How does a small helical protein hold on to a surface where oily and charged groups lie side by side? This site on eukaryotic translation initiation factor 2 subunit alpha is built from strands and loops that display methionines and tyrosines among acidic and basic side chains. Covering the former sheds water profitably, while covering the latter can be costly unless they find partners.

The target sequence is: MSTTSCRFYESKYPDVDDLVMVNVKQIQEMGAYVQLLEYNNIEGMILLSELSRRRIRSIQKLIRIGRNEVVVVLRVDKEKGYIDLSKRRVSPEDIIKCEDRFNKSKAVHSILRNVAEKHNIPLEELYTLIGWPLYRKYGHAYDAFKFAIINSESVFEGLYHSNPQVIQDLILQITRRLTPQAVKIRADVEVTCFGYDGINAVKQALKAAEAKNSKDVLIKVKLVAPPLYVVTTNTLDKKLGIQTLEEALEEIEKSIVSSGGEFTVKMRPKAVSEVDELELQALMQRMERENEEKSGDDESDESDESDDE

The starting design, a 66-residue minibinder, is: MTEEERELYRKLVRFLAKVLEELAEGDSSESPEQKKVKKYMTGRLIDIYLELLAKLLADDGDDEDR

Folding the sequences together gives this model.
């Protein structure tokens, strides 16, 4: 069986001061044994740099066995294979940056691995001939892959594999997996305003969400059952859609609070699946049935056929 | 180095010696993966221990003699 494993980057070891993603395998008093996920699971150790003054325990509580952690490289001994790492020196901004890069590198890895497995070729061969050259040329191969959706001939110019079907399948996988697909983003909120004109205050607050409409993100607000509302959009950019709905929620909150109302987020903006939408529809049908029963309409309340599940 | 730094290195050396002793107390029930982890950590901690000892000995006013 050909190897299906390979490091993400051309260098076999990270450089000092690099941010890397590791998985924690064992924790000891002086250090934690880890594997560097981007470097084909090579070994490393997180150092507890404050051991001498009994601050060791607080560092151990920052990490957990089996979890992925962002760490910075302190020292690399290539001859003995020792890599010393630090969790303490990692800022929240460093974590975001490293996670973003790691996710892009994983996407590239997944695409290359799929093609390598299909053609029964070593994954390192595909990295050597295609992946790492693109990392060098574009800074990150993910950016090359995104550009290849638009102009694959320019991206793969000068790159060669003895089996021409390999590059053709690579282009196909890139196009299928990285072409933007519209996703539905949904947030669930409760909006109330108790007062003489509270219904208008709620309507005004919900209209304030539409101030965040753009050509790329169209926001829709739907009543489920008072006080529950659903804020949705369909977008090609998941991150932009989530951010836009977060801003829309802030506008709703500002408007309703200024009118003396209350605002509660039941579900923050997130991408939703078909199963999630079916669950919402079932809730709305149940709420409609309960409203019909509560209104006590005289004509049809004895013919209770609205038993739905 | 200062006397505070020297005392810190001495504390760290004593702590490392204790940790290395505990690692050496393994038994035959260890899995191959546990043995691999133990080998890596013991090897790296020995190197750290020796580096700290070398720093303590060099700070004793040692000059570059022949």
């Amino acid at each position: 069986m050909s190897t299906t494993s390979c490091r993400f980057y051309e260098s076999k070891y990270p450089d000092v001061d690099d941010l890397v993603m590791v998985n924690v395998k064992q924790i000891q008093e002086m250090g934690a044994y880890v594997q560097l996920l981007e470097y084909n699971n090579i070994e490393g150790m997180i150092l507890l740099s404050e051991l001498s003054r009994r601050r060791i325990r607080s560092i151990q509580k920052l990490i957990r066995i089996g979890r992925n952690e962002v760490v910075v490289v302190l020292r690399v001994d290539k001859e003995k294979g020792y890599i010393d790492l630090s969790k303490r020196r990692v800022s929240p901004e460093d974590i975001i940056k490293c996670e973003d890069r790691f996710n892009k590198s994983k996407a590239v890895h997944s695409i290359l691995r799929n093609v390598a497995e299909k053609h029964n070729i070593p994954l390192e061969e595909l990295y050597t001939l295609i992946g790492w050259p693109l990392y060098r040329k574009y800074g990150h191969a993910y950016d090359a892959f995104k550009f290849a959706i638009i102009n694959s001939e320019s991206v793969f110019e000068g790159l060669y594999h003895s089996n021409p079907q390999v590059i053709q399948d690579l282009i196909l996988q890139i196009t299928r997996r990285l072409t933007p697909q519209a996703v539905k983003i949904r947030a669930d909120v409760e909006v109330t305003c108790f007062g003489y004109d509270g219904i208008n205050a709620v309507k005004q607050a919900l209209k304030a969400a539409e101030a965040k409409n753009s050509k790329d993100v169209l926001i829709k607000v739907k009543l489920v059952a008072p006080p529950l509302y659903v804020v949705t959009t369909n977008t090609l950019d998941k991150k932009l859609g989530i951010q836009t709905l977060e801003e829309a929620l802030e506008e709703i909150e500002k408007s309703i609070v200024s009118s003396g109302g209350e605002f509660t987020v039941k579900m923050r903006p997130k991408a939703v699946s078909e199963v999630d939408e079916l669950e919402l529809q079932a809730l709305m049908q149940r709420m409609e049935r309960e409203n019909e029963e509560k209104s006590g309409d005289d004509e049809s309340d004895e013919s209770d056929e609205s038993d739905d599940e | 180095m200062t006397e505070e730094e020297r005392e810190l290195y001495r504390k760290l050396v004593r702590f490392l010696a204790k940790v290395l002793e505990e690692l050496a107390e393994g038994d035959s029930s260890e899995s191959p993966e546990q043995k691999k982890v133990k080998k890596y950590m013991t090897g790296r901690l020995i190197d750290i221990y020796l580096e700290l000892l070398a720093k303590l000995l060099a700070d004793d006013g040692d000059d570059e003699d022949r």

Every structure and binding outcome here is predicted by computation, and none is measured.

Let's talk about F15R. In the binder's first helix, F15 rests against the target's loop residues E29 and M30. The replacement is predicted to help binding. The arginine lies against target I56, and its long, charge-tipped chain may suit these partly polar surroundings better than a phenyl ring. F15R is carried forward.

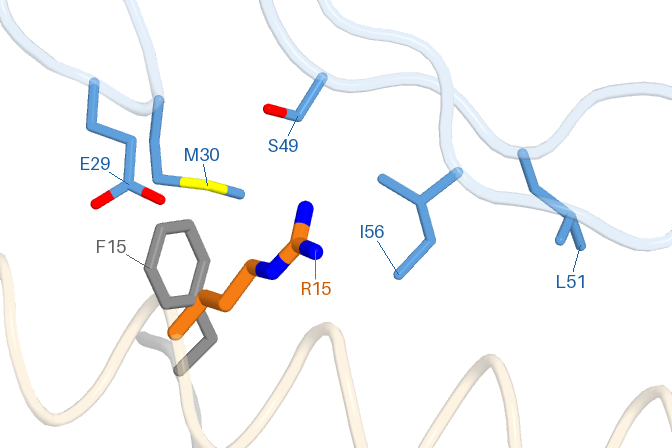
F15R near target E29, M30, S49 and I56, with the old side chain gray, the new one orange and target residues blue. Dashes in these pictures mark polar contacts in a single prediction; the text goes by what most predictions agree on, which may be fewer bonds.

D60G removes an aspartate that sits late in the second helix and has no steady contact with the target. In summary, predicted binding moves in neither direction. Glycine finds no partner either, and a distant salt bridge between binder E4 and target R54 disappears at no evident cost. The binder keeps D60.

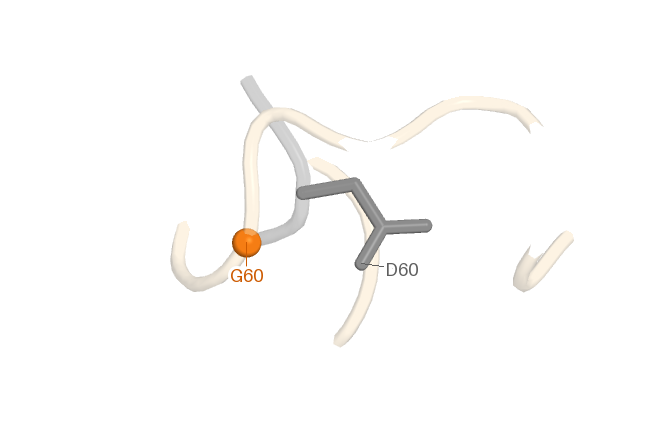
D60G, with no target residue close enough to be drawn.

L8E puts an acid where a first-helix leucine leans on target L51 and R54. If we introduce it, we see steady binding in the model. The glutamate only grazes target L51, R54 and I56, while binder R44 gains packing against target D84. The leucine's packing may contribute little, and the variant is set aside.

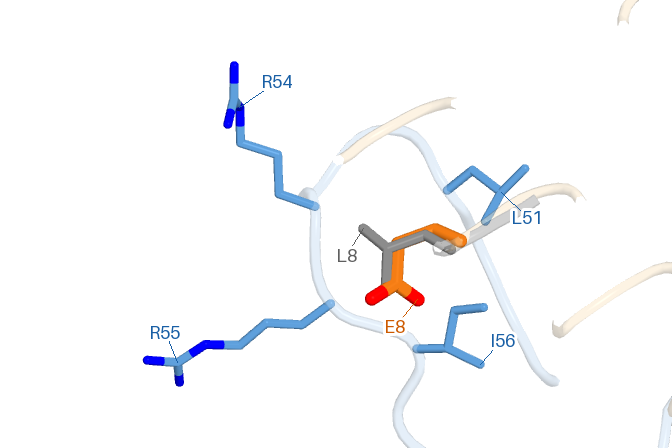
L8E beside target L51, R54, R55 and I56.

L8I keeps that same neighbor of target L51 and R54 hydrophobic but moves its branch point. Against the best design so far, the prediction is a tie. Isoleucine retains the L51 contact and gives up R54, suggesting that the latter is dispensable. The binder keeps L8.

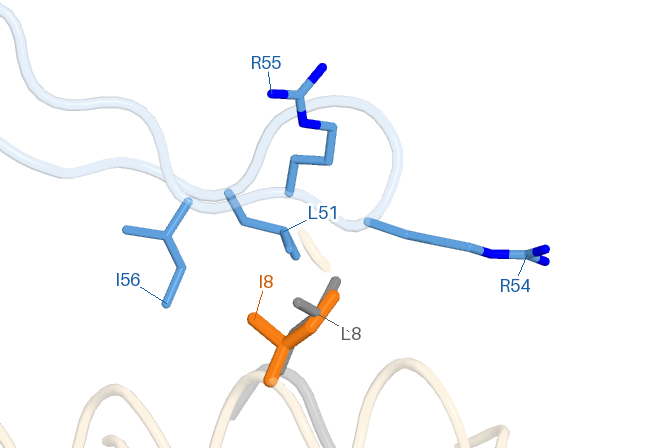
L8I beside target L51, R54, R55 and I56.

L12I/Y40I alters both helices. Binder L12 touches target I56, while Y40, in the second helix, nestles among target Y33, E43, G44 and Y82 and hydrogen-bonds to the backbone of I83. With this pair, the binder is predicted to grip far worse. No reliable bound arrangement emerges, so there are no new contacts to interpret. Isoleucine lacks both tyrosine's ring and its hydroxyl, a plausible cause, though L12I may share the blame. Both are dropped.

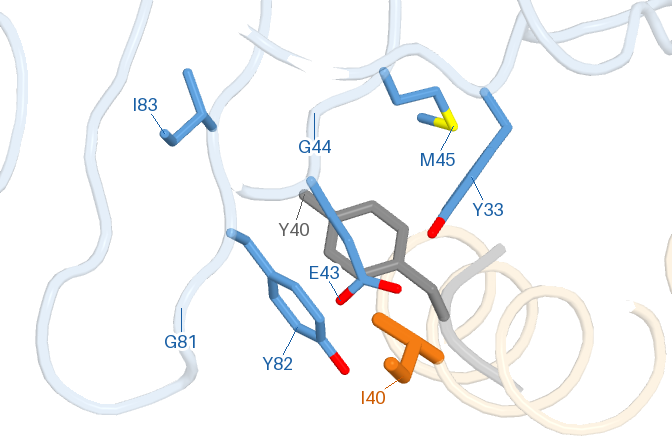
Y40I, laid onto the earlier design's pose, among target Y33, E43, G44, Y82 and I83.

Now consider E4W/L8D, which replaces the binder's salt-bridge partner for target R54 and the leucine beside target L51 and R54. It leaves predicted binding about where it was. The tryptophan makes no lasting contact, the aspartate merely brushes target R53 and R55, and binder L12 picks up target L51. This end of the first helix seems tolerant, but neither replacement is kept.

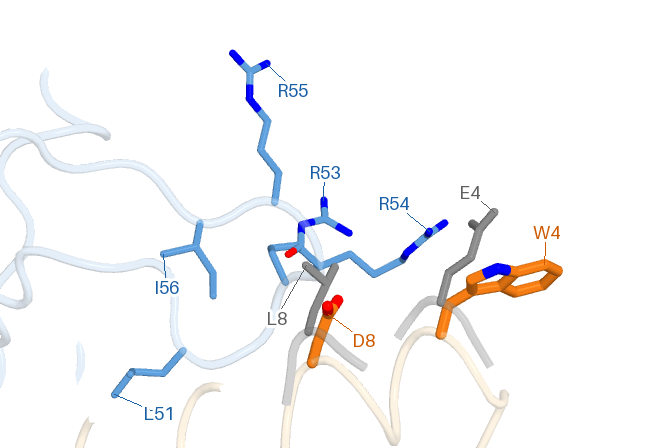
E4W/L8D near target L51, R53, R54 and R55.

V37P changes a second-helix valine that lies on target Q26 and Y33. The predicted effect on binding is essentially none. Proline touches the same pair. Binder L23 reaches target Q28, binder Y40 adds a hydrogen bond to the backbone of target G81, and binder M41 trades target G31 for Q26. Proline's tendency to strain helices might offset these gains. The variant is not adopted.

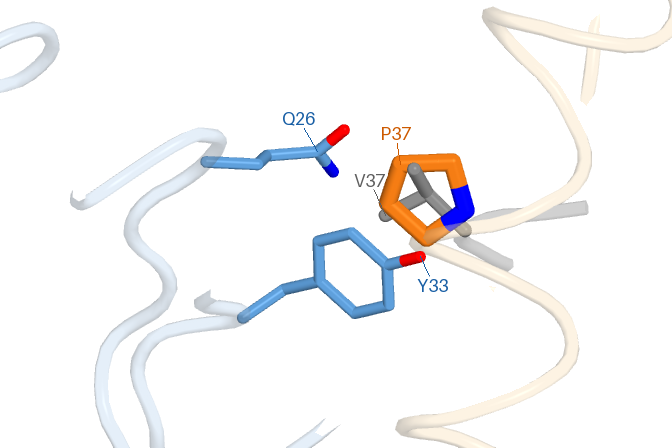
V37P against target Q26 and Y33.

G43A/L45A adds a methyl group where binder G43 skims target Y82, and shortens the leucine resting on target M45. If we introduce both, we see far looser predicted binding. The new A43 still only skims Y82, and A45 hardly reaches target M30. Binder M41 gains target M45, and binder I48 and Y49 meet M30 as L16 and V19 lose it. Binder Y40 also loses its hydrogen bond to target I83. Removing hydrophobic bulk probably makes the helices settle differently, although the replacements cannot be judged separately. Neither is retained.

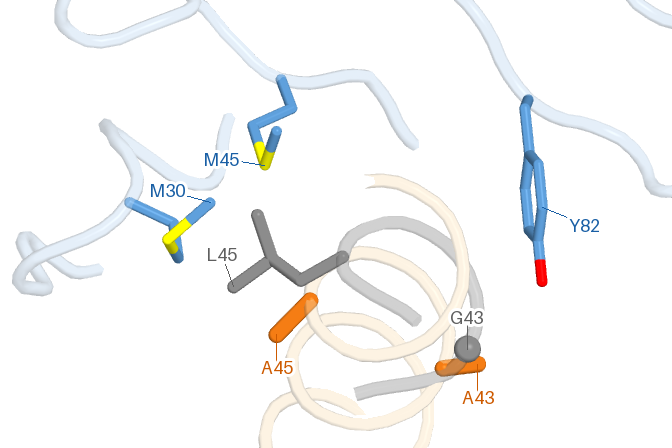
G43A/L45A with target M30, M45 and Y82.

R15Y/Y40F replaces the arginine lying on target I56 and strips the hydroxyl from the tyrosine that bonds to the backbone of target I83. Compared with this variant, the best design so far has a large predicted advantage, and it stands. The variant cannot be placed on the target with confidence. Phenylalanine keeps the ring but cannot make a side-chain hydrogen bond, which may matter, as may the loss of the previously helpful arginine.

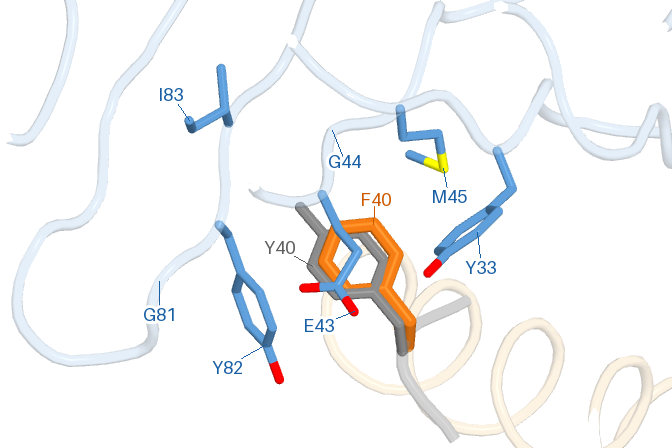
Y40F among target Y33, E43, G44, Y82 and I83.

V19L enlarges a first-helix residue that contacts target E29 and M30. With it, the binder is expected to grip about the same. Leucine stays on M30 and leaves E29, so the extra carbon apparently buys nothing. The binder keeps V19.

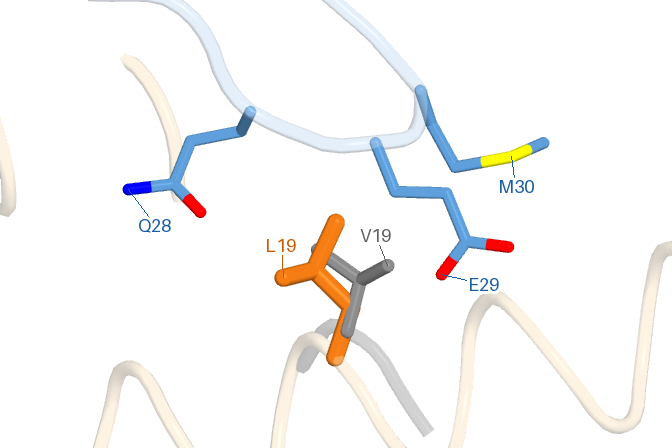
V19L beside target Q28, E29 and M30.

Let's turn to Y40W/E51R. Binder Y40 occupies its niche by target Y33 and Y82, bonded to the I83 backbone, and binder E51 forms a salt bridge with target R75. The pair hurts predicted binding greatly. Tryptophan contacts target Y33, E43, G44 and M45 but misses Y82 and the backbone bond, while the new arginine presses a positive charge against R75. Either change could be responsible. Binder L45 gains target M30 and binder D47 pairs with R75, evidently too little compensation, and the variant is discarded.

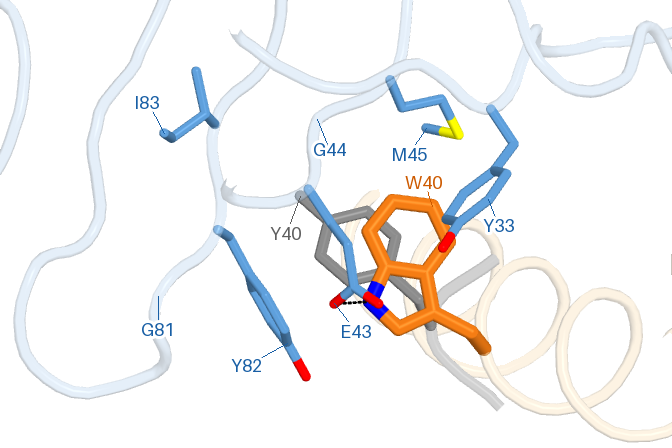
Y40W among target Y33, E43, M45, Y82 and I83.

L16F/D47F puts rings in place of a leucine touching target M30 and an aspartate salt-bridged to target K80. In summary, the direction of predicted binding is downward. The new F16 still meets M30, F47 lies against target K80 and Y82, and binder M41 gains target M45. Packing may be a poor substitute for the lost charge pair, or F16 may be too bulky. Neither is carried forward.

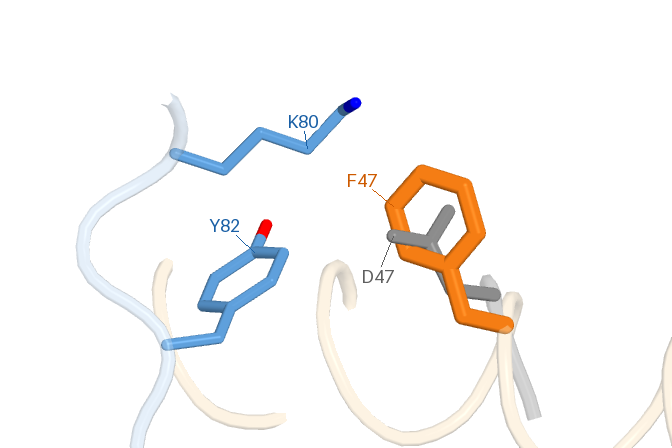
D47F beside target K80 and Y82.

L8A trims the leucine on target L51 and R54 to a methyl group. If we make this replacement, modelled binding holds steady. Alanine has only glancing contact with target L51, R54 and I56, and binder R44 gains packing on target D84. Acidic, branched and small residues have all been tolerated here, implying that position 8 bears little load. The leucine stays.

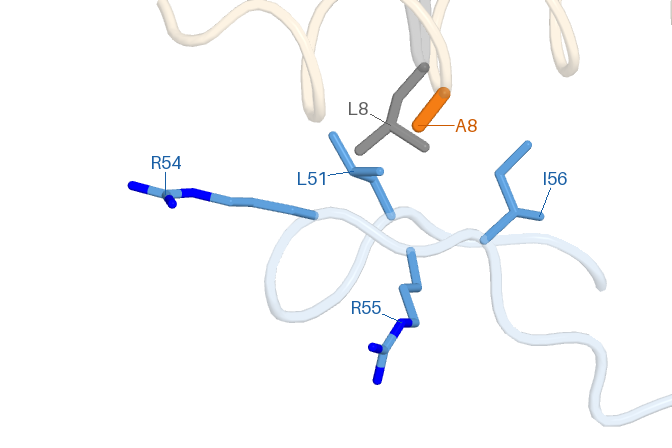
L8A near target L51, R54, R55 and I56.

V37A shrinks the valine facing target Q26 and Y33. Against the best design so far, the predicted advantage goes to the variant. Alanine preserves both contacts, binder L23 reaches target Q28, and binder M41 shifts from target G31 to Q26, although binder E22 comes near the like-charged target E29. A smaller side chain may let the helices sit closer. Proline brought similar contacts without a benefit, so alanine's comfort in a helix may also count. V37A joins F15R.

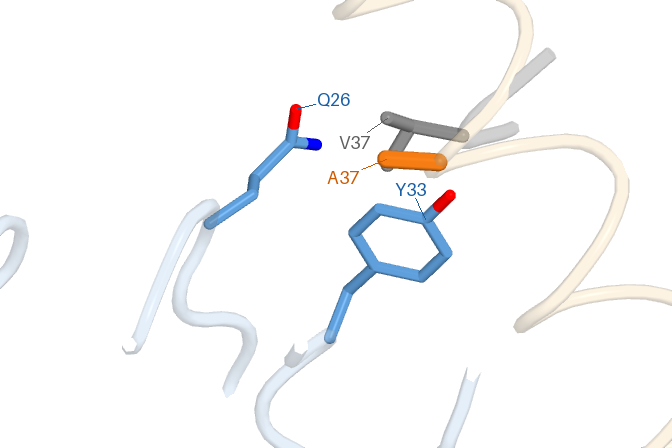
V37A against target Q26 and Y33.

Y9M/V19N changes two first-helix residues, a tyrosine on target L51 and the valine on target E29 and M30. With both, the computed grip is about the same. Methionine scarcely reaches L51, whereas asparagine keeps the valine's contacts and hydrogen-bonds to target Q28 and the M30 backbone. Those bonds may only repay the cost of taking an amide out of water, or the replacements may cancel. Neither is kept.

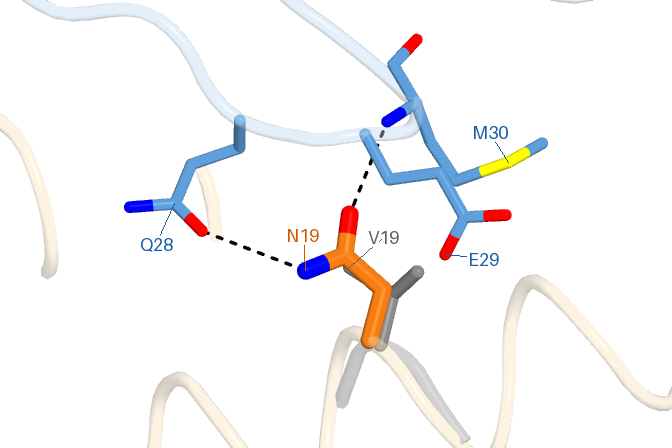
V19N beside target Q28, E29 and M30.

Let's talk about L45F/D47E, in the second helix. Binder L45 sits on target M30 and M45, and binder D47 pairs with target K80. Together the replacements help predicted binding. Phenylalanine covers both methionines and target G31. Glutamate keeps the K80 bridge and leans on target Y82, despite approaching the like-charged target D77. Binder V19 and E22 engage target Q28 through packing and a hydrogen bond, respectively, while binder R44 loses its packing on target D84 and binder E51 its bridge to target R75. Fuller hydrophobic coverage with the K80 pairing intact is a plausible explanation, but neither replacement can take the credit alone. Both are kept.

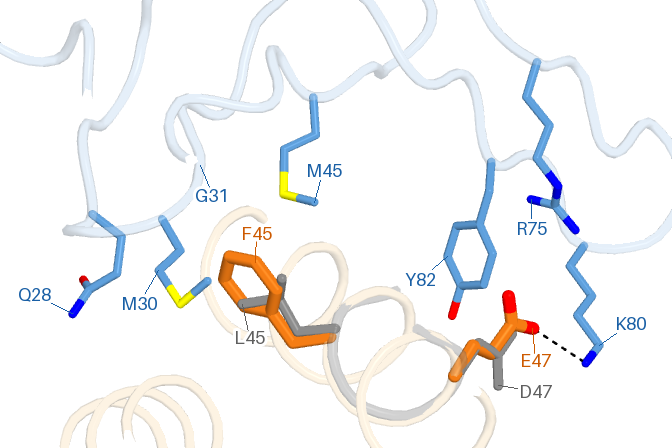
L45F/D47E with target M30, G31, M45, K80 and Y82.

The best design overall is F15R/V37A/L45F/D47E, which has a confidently modelled interface and is predicted to bind far better than the start. Its sequence is: MTEEERELYRKLVRRLAKVLEELAEGDSSESPEQKKAKKYMTGRFIEIYLELLAKLLADDGDDEDR

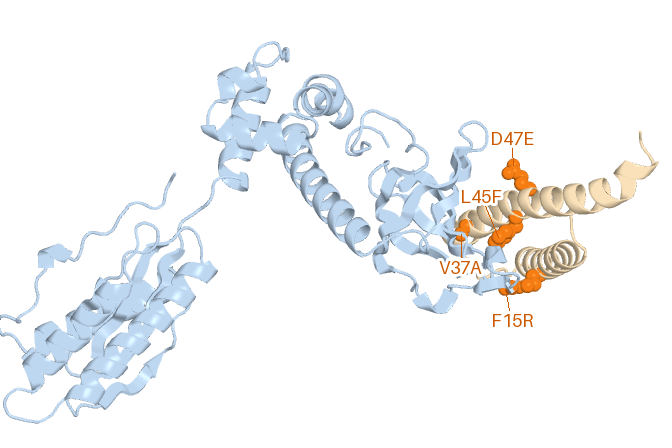
The whole final complex, with the target pale blue, the binder pale orange and the side chains that differ from the start as orange spheres.

The predictions favor a binder that covers target M30 and M45 with hydrophobic side chains, here L16, V19, M41 and F45. They favor tyrosine at binder position 40, lying against target Y33 and Y82 and bonded to the I83 backbone. Every variant lacking it fares far worse, though each carries a second replacement. At binder position 37, small, helix-friendly alanine does best of those tried.

Around this core, the favored design offers complementary charges. Binder R15 ends up salt-bridged to target E29, hydrogen-bonded to S49 and resting on M30 and I56, while binder R44 pairs with target D84 and binder E47 with target K80. Binder positions 4, 8, 9 and 60 appear forgiving, and 19 accepts leucine or, alongside Y9M, asparagine. Judging from the paired replacements, the predictions argue against replacing the binder's Y40, hollowing out position 45, giving up the acid at 47, or setting a positive charge against target R75.